The binder covers a surface made of a helix, the adjoining loop and several strands on a PAS domain S-box protein from Actinomycetota. Much of this patch is nonpolar, with polar and charged side chains among the leucines, valines and aromatic rings.

The target sequence, possibly a single domain of the protein: MESEGHDNVDGADMEETVADTAESLLAFENAALPLGVLDPAGRIVLANRALRRLLGYELDELVGKSVQDLVVADGADVDEQWQRRVDSDARATPERRLRLWRKDGSLLRVRASSVSVPDSQGAIRYLVARAVVDL

The starting design, a helical minibinder of 75 residues: SSEENEELKKILNAAYKAQFTFIREQRGKNKEIRDLIDEILKKIPDDKLYKVIMRIENADNEEMIKVLKEFLKKL

Computed backbone of the complex, before any changes:
Amino acid sequence: MESEGHDNVDGADMEETVADTAESLLAFENAALPLGVLDPAGRIVLANRALRRLLGYELDELVGKSVQDLVVADGADVDEQWQRRVDSDARATPERRLRLWRKDGSLLRVRASSVSVPDSQGAIRYLVARAVVDL
Amino acid sequence: SSEENEELKKILNAAYKAQFTFIREQRGKNKEIRDLIDEILKKIPDDKLYKVIMRIENADNEEMIKVLKEFLKKL
């Protein structure tokens, strides 16, 4: 059969229409980069396995936690810094050095950055954070 | 539930969209990669971005360019 649009669409579209959120979640879970998804209040809504292992938490322990409580406050107002990030029109930030509390109370030094992700109206719906160990 | 699944889908889409932004910044001195990522984000639906990420997350620049072009060619 000869067509410019191709024969490759109908069957693939039906399979992709049924495409599985579980496959997408599994790929996020297994990614090597420690990743967290935050709401604009700074609450963690999802964290992949790499991030959970890094901090020593299970998923149900992290979801709902405020990222501001995980950051070591060392003279700066962490809540104010978070609000400035949310109010910023920058979609992505440069890496910053931060210290985080692990669940066991030990310190973890990371280089961290985030990307804001807007909803359809342009308001920030999520911020996605990456964190890597600072050697 | 259907509403919970939709919210999880949105969260994951946000994560994959952001991963392209992280890669763009990490690799962005390479103009071809920067331009290809911009085209991917424009043309690939958000709920399909994870398939692209799965192919490129460990790729060097040369392999990444090849893979991104493959995805754009299929459109």
């Amino acid at each position: 059969m000869e067509s410019e649009g191709h024969d490759n669409v109908d069957g693939a579209d039906m399979e992709e229409t049924v495409a599985d959120t579980a496959e997408s979640l599994l790929a996020f879970e297994n990614a090597a980069l420690p990743l967290g998804v935050l709401d604009p209040a700074g609450r963690i809504v999802l964290a992949n396995r790499a991030l959970r292992r890094l901090l020593g938490y299970e998923l149900d322990e992290l979801v709902g936690k405020s990222v501001q409580d995980l950051v070591v406050a060392d003279g700066a107002d962490v809540d104010e810094q978070w609000q400035r990030r949310v109010d910023s029109d920058a979609r992505a930030t440069p890496e910053r050095r931060l210290r985080l509390w692990r669940k066991d109370g030990s310190l973890l030094r990371v280089r961290a950055s985030s990307v804001s992700v807007p909803d359809s109206q342009g308001a920030i719906r999520y911020l996605v954070a990456r964190a890597v160990v600072d050697l | 539930s259907s509403e919970e699944n939709e919210e999880l889908k949105k969260i994951l889409n946000a994560a994959y969209k952001a991963q392209f932004t992280f890669i763009r910044e990490q690799r962005g001195k390479n103009k071809e990669i920067r331009d290809l990522i911009d085209e991917i984000l424009k043309k690939i639906p958000d709920d399909k971005l994870y398939k692209v990420i799965m192919r490129i997350e460990n790729a060097d620049n040369e392999e990444m360019i090849k893979v991104l072009k493959e995805f754009l060619k299929k459109l």

The binder's first helix supplies most of the starting interface, while its third helix meets the target around Glu23, Ser24 and Ala27. Every structure and effect on binding described here is computed by a predictive model, and none is measured. Each variant is made from, and compared with, the template, meaning the best design so far.

## Variant 1: Q19N

The swap Q19N is predicted to weaken binding. Asparagine keeps the amide of glutamine on a shorter side chain and still rests against target Leu35. Elsewhere on the first helix, Phe22 gains contacts, but Ile11 loses target Val45 and Ala14 loses target Tyr126, so the cost may lie in how the helix settles.

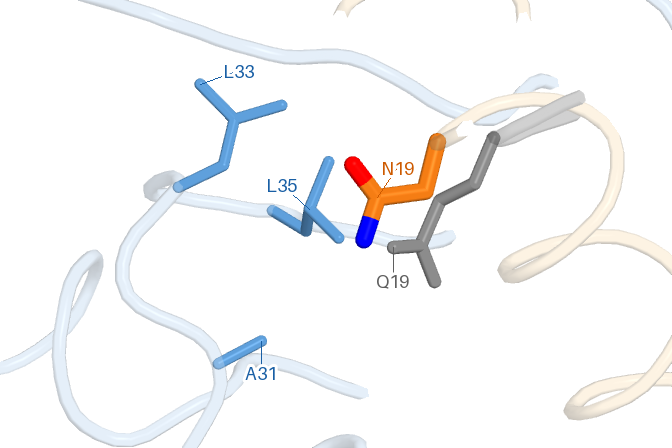
Q19N beside target Ala31, Leu33 and Leu35, with the old side chain gray, the new one orange and target residues blue. The close-ups each come from a single predicted structure, whose polar contacts are dashed; some don't hold up in repeat predictions, and the text doesn't count them.

## Variant 2: E3F, N5L, F22Y

Together, E3F, N5L and F22Y give a predicted loss. Binder positions 3 and 5 previously had no steady partners; now Phe3 reaches target Val45, Leu46 and Tyr126, and Leu5 meets target Thr21. The ring at position 22 keeps target Arg130 but trades Ser114, Val115 and Val128 for Leu33 and Val132. The added contacts do not explain the loss, and no single swap can be blamed.

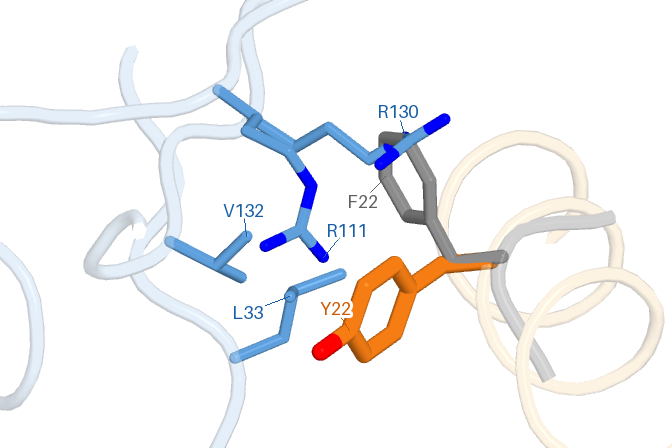
F22Y near target Leu33, Arg130 and Val132, with the old binder laid onto the new pose.

## Variant 3: K10S, A18E, Y50W

With K10S, A18E and Y50W, the modelled interface deteriorates. On the third helix, Trp50 lies against target Asp20, Glu23 and Ser24 but lacks the tyrosine's hydrogen bond to Glu23. Binder Glu18 brings a charge beside the target's nonpolar Val115, while position 10 stays marginal. The pose shifts, and either the missing bond or the new charge could contribute.

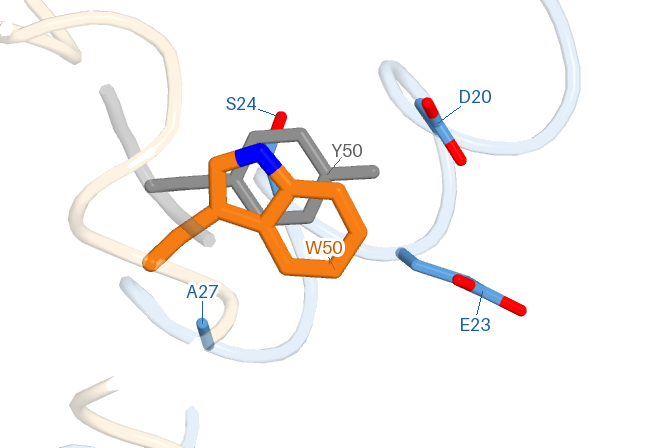
Y50W beside target Asp20, Glu23, Ser24 and Ala27.

## Variant 4: I11T, Y16S, A18W

The combination I11T, Y16S and A18W is predicted to be severely damaging. Binder Thr11 keeps target Val37 and Tyr126 but loses Val45 and Leu46. Ser16 only grazes target Ser24, giving up the tyrosine's packing and backbone hydrogen bonds with Ser24 and Phe28. The bulky Trp18 reaches target Ser113 and Arg130, and the pose moves. Shrinking two side chains while enlarging another probably spoils the helix's fit.

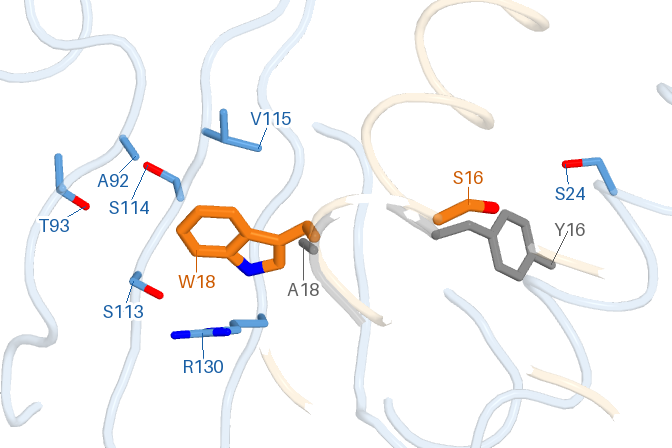
A18W and Y16S near target Ser24, Ser113, Val115 and Arg130, with the old binder laid onto the new pose.

## Variant 5: A15P

A15P brings a large predicted loss. In the template, Ala15 sits against target Phe28, whereas the variant cannot be placed reliably on the target. Proline lacks the backbone NH needed for helical hydrogen bonding, so it likely distorts the middle of the main binding helix.

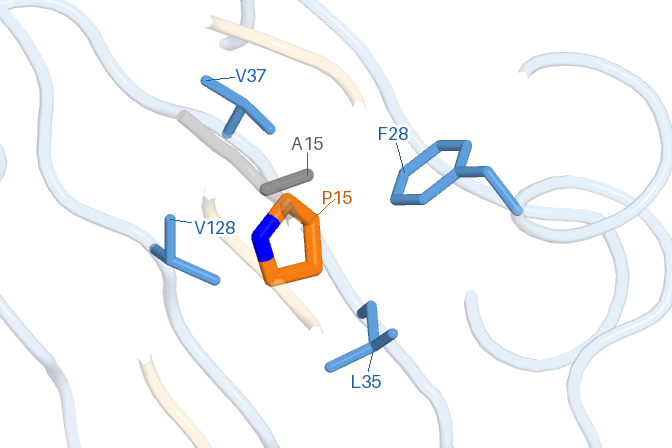
A15P with target Phe28, Leu35, Val37 and Val128.

## Variant 6: K10A

The swap K10A is predicted to be advantageous. Binder Lys10 only brushes target Tyr126, and Ala10 makes similarly light contact with target Arg125 and Tyr126, so the contacts offer little explanation. Alanine may stabilize the helix, or help by removing a positive charge near that arginine. This variant becomes the template.

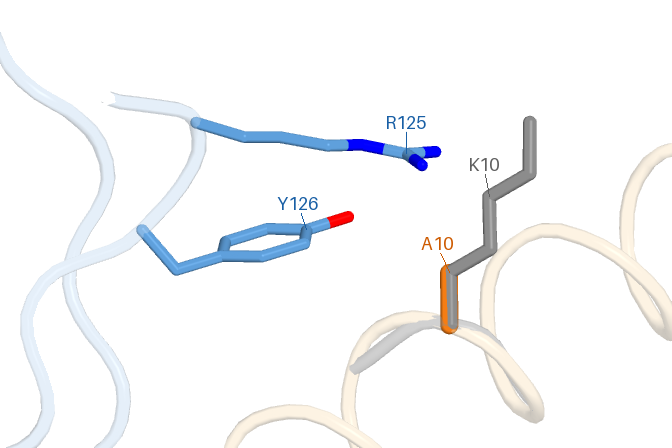
K10A beside target Arg125 and Tyr126.

## Variant 7: K9R, Y16H, Q19N

With K9R, Y16H and Q19N, the modelled interface improves. Arg9 keeps the lysine's contact with target Thr17 and adds Thr21. His16 hydrogen-bonds to both the backbone and side chain of target Ser24 and lies against Ala27 and Phe28, although the bond to the Phe28 backbone is gone. Asn19 still touches target Leu35.

Q19N alone was unfavorable in the starting design, so the other swaps may outweigh it, or its effect may depend on context. All three enter the template.

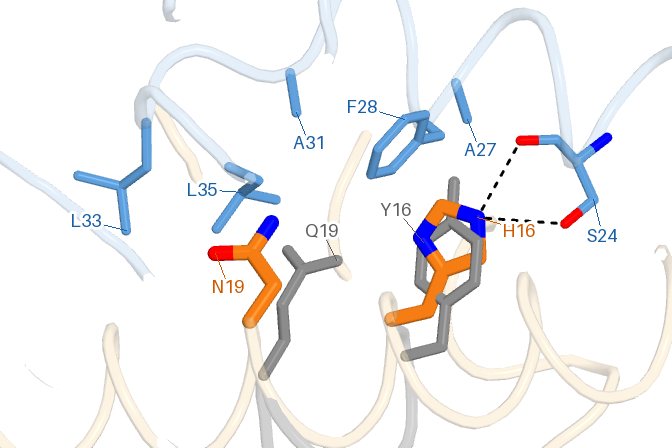
Y16H and Q19N near target Ser24, Ala27, Phe28 and Leu35.

## Variant 8: H16F, F22Y

The pair H16F and F22Y is predicted to be tolerated, with no clear gain. Phe16 covers target Ser24, Ala27 and Phe28 but cannot form the histidine's hydrogen bonds. Tyr22 again leaves target Val115 and Val128 for Leu33 and Val132. The swaps may each be neutral or may offset one another, and the template stays as it is.

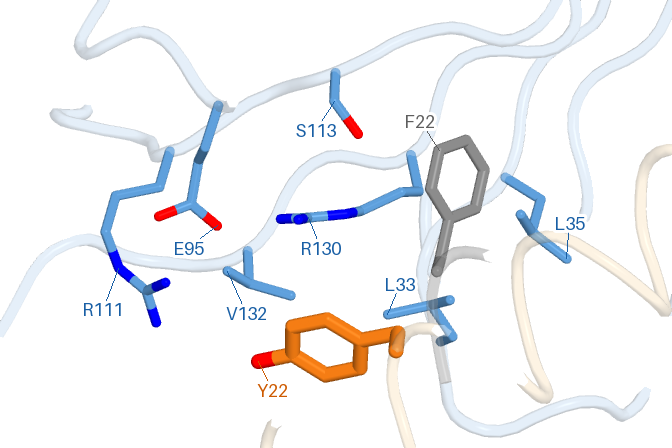
F22Y among target Leu33, Leu35, Arg130 and Val132.

## Variant 9: L12Q, F22Q, E57M

Making L12Q, F22Q and E57M together is predicted to weaken binding greatly. No dependable pose emerges, so only the old contacts offer clues. In the template, Leu12 nestles against target Ser24, Leu25 and Phe28, Phe22 covers the strands around target Val115 and Val128, and Glu57 hydrogen-bonds to the backbone of target Ala32. Replacing hydrophobic side chains with polar amides is a plausible cause, though methionine also removes the bonding carboxylate.

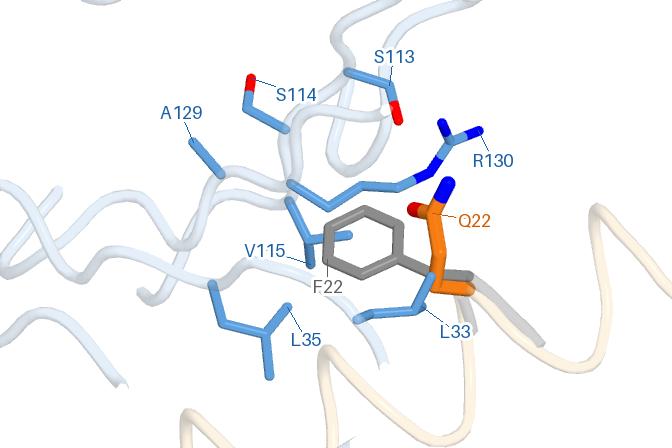
F22Q near target Leu35, Val115 and Arg130, with the variant laid onto the earlier design's pose.

## Variant 10: A18T, F22Y

Together, A18T and F22Y give a predicted gain. Where Ala18 touched target Val115 and Val128, Thr18 meets Arg130. Tyr22 lies against that same arginine and target Leu33 and Val132, while binder Asn19 moves from target Leu35 to Leu33.

The tyrosine made the same contacts in variants 2 and 8 without an overall gain. The benefit may therefore come from threonine or from the pairing, but neither swap is tested alone. Both are carried forward.

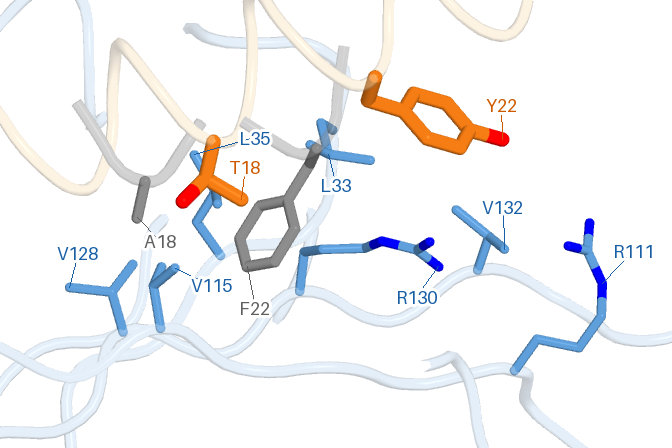
F22Y and A18T near target Leu33, Val115, Arg130 and Val132.

## Variant 11: N19L, Y50I

The modelled interface deteriorates sharply with N19L and Y50I. Leu19 adds target Ala31 and Leu35 to the existing contact with Leu33. Ile50, however, keeps only target Ala27, losing the hydrogen bond to Glu23 and the packing against Glu23 and Ser24. Binder His16 also loses contacts with target Ser24, Ala27 and Phe28. A looser hold on the target helix seems to outweigh the extra nonpolar contact.

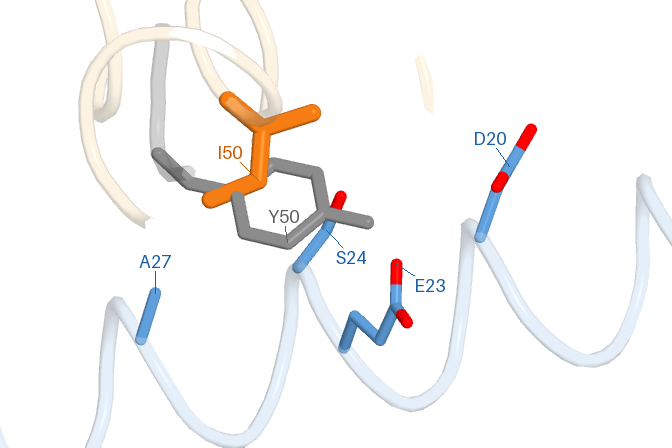
Y50I beside target Asp20, Glu23, Ser24 and Ala27.

## Variant 12: E7V

E7V leaves predicted binding essentially unchanged. Binder Glu7 forms a salt bridge with target Arg125 and a hydrogen bond to Tyr126, whereas valine merely leans on that tyrosine. The polar interactions apparently bring little net benefit, perhaps because water competes for them. The template retains Glu7.

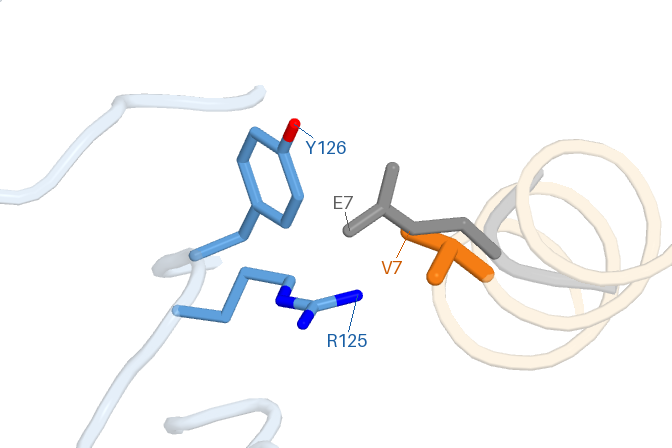
E7V beside target Arg125 and Tyr126.

## Variant 13: E7S, R9N

The swaps E7S and R9N are predicted to be tolerated. Ser7 gives up target Arg125 and Tyr126 and just skims Asp119. Asn9 loses target Thr17 but gains a hydrogen bond to Thr21. That bond could compensate, although the result also agrees with variant 12 in suggesting a dispensable salt bridge. Neither swap is kept.

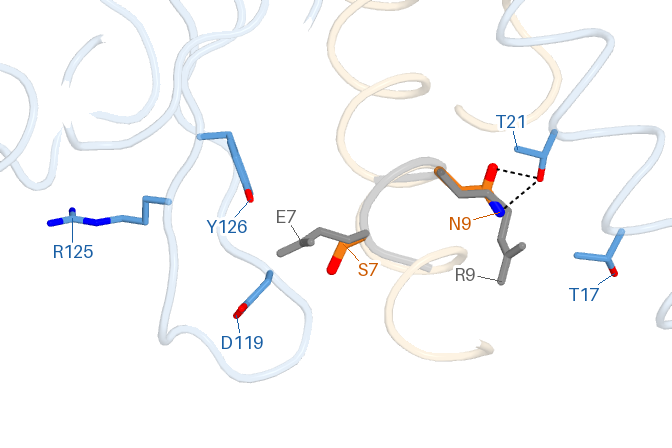
E7S and R9N near target Thr17, Thr21, Asp119, Arg125 and Tyr126.

## Variant 14: A14G, E57I

Combining A14G with E57I is predicted to be damaging. Gly14, like the alanine, scarcely reaches target Val117 and Val128, but glycine tends to destabilize helices. On the third helix, Ile57 loses the hydrogen bond to the backbone of target Ala32 and only grazes Asn30. Binder Tyr22 also parts from target Arg130, and binder Lys48 from target Asp20. Either swap could be responsible.

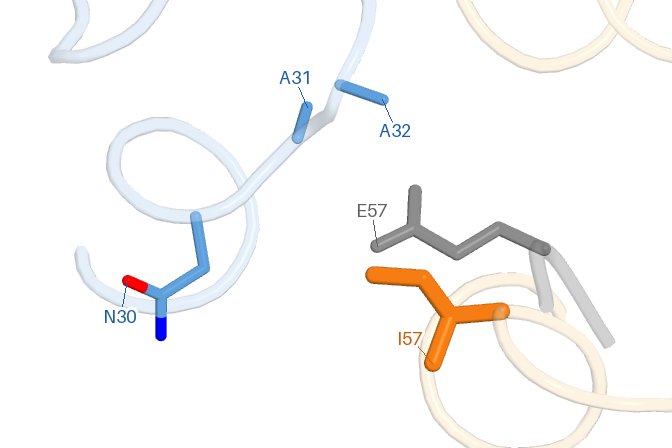
E57I beside target Asn30, Ala31 and Ala32.

## Variant 15: E25Q

With E25Q, the modelled interface holds about level. The neutral amide gives up binder Glu25's salt bridge with target Arg130 and makes only faint contact with target Glu95 and Arg130. This charge pair, too, appears to contribute little. The template is unchanged.

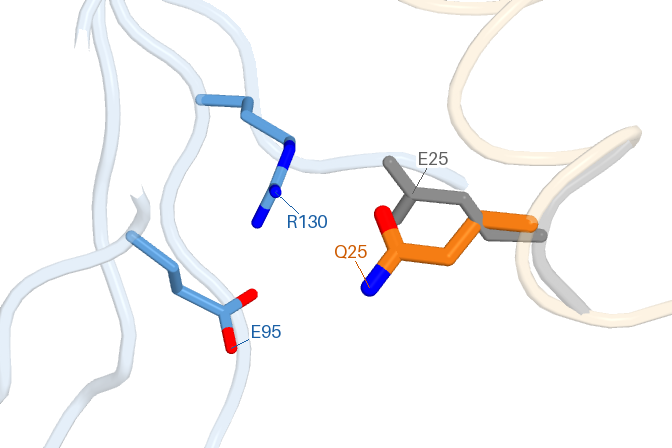
E25Q beside target Glu95 and Arg130.

## Variant 16: E3F, K73D

E3F and K73D produce neither a clear predicted gain nor a loss. Unlike the glutamate it replaces, Phe3 settles on target Val45, Leu46 and Tyr126, as in variant 2. Position 73, on the fourth helix, has no steady target partner before or after. A wider footprint is not necessarily a better one, and these swaps are left behind.

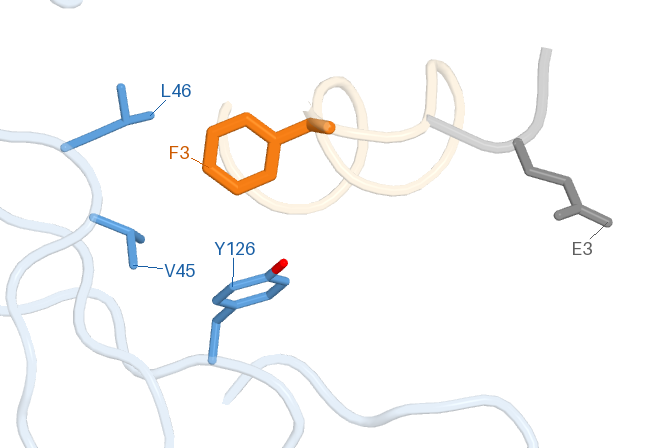
E3F near target Val45, Leu46 and Tyr126, with the old binder laid onto the new pose.

## Variant 17: L12W

The swap L12W is predicted to weaken binding. Tryptophan keeps the leucine's contacts with target Ser24, Leu25 and Phe28 and extends to Leu46, but binder Leu8 and Arg9 both lose target Thr21. The larger ring may prop the neighboring helical turn away from the surface. Leucine stays.

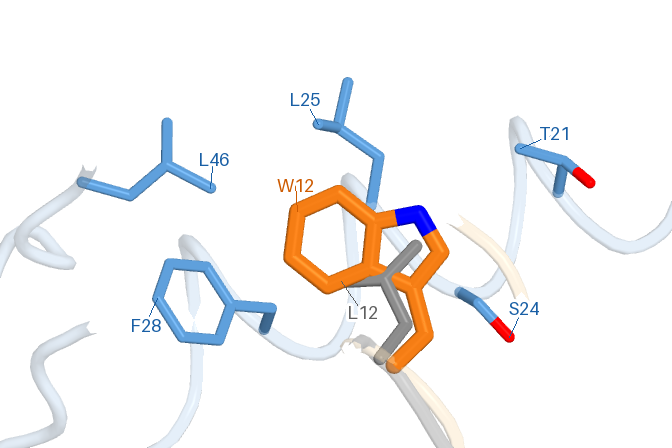
L12W among target Thr21, Ser24, Leu25, Phe28 and Leu46.

## What the predictions favor

The best design is variant 10, which carries K9R, K10A, Y16H, A18T, Q19N and F22Y. Its interface is modelled with confidence, and its predicted binding is far better than that of the starting design.

Its sequence: SSEENEELRAILNAAHKTNFTYIREQRGKNKEIRDLIDEILKKIPDDKLYKVIMRIENADNEEMIKVLKEFLKKL

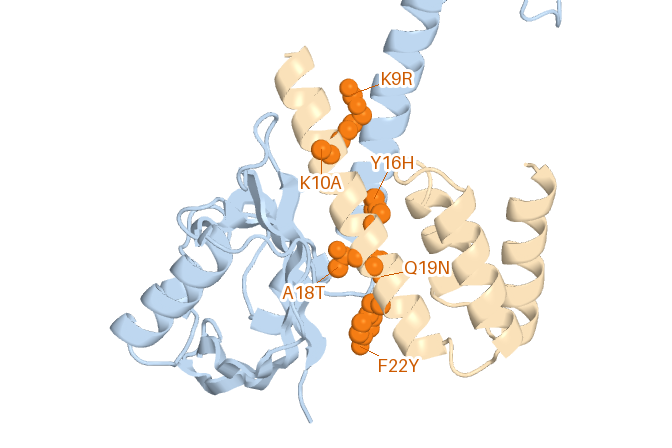
The whole final complex, with the target pale blue, the binder pale orange and side chains that differ from the start as orange spheres.

The predictions favor an unbroken first helix with closely fitting nonpolar side chains: Ile11 against target Val37 and Tyr126, Leu12 against target Leu25 and Phe28, and a small Ala15 against that same phenylalanine. They also favor a ring at binder position 16, where histidine can hydrogen-bond to target Ser24, and alanine over lysine at position 10, the only gain traced to a single swap. Thr18 and Tyr22 are favored as a pair around target Arg130, with the tyrosine also covering Leu33 and Val132.

On the third helix, the preferred designs keep Tyr50 bonded to target Glu23 and Glu57 bonded to the backbone of target Ala32, although that evidence comes only from combined swaps. The salt bridges made by binder Glu7 and Glu25 appear optional. The predictions argue against proline at position 15 and tryptophan at 12 and, less directly, against glutamine at 12 or 22, glutamate or tryptophan at 18, glycine at 14, and small polar side chains at 11 and 16.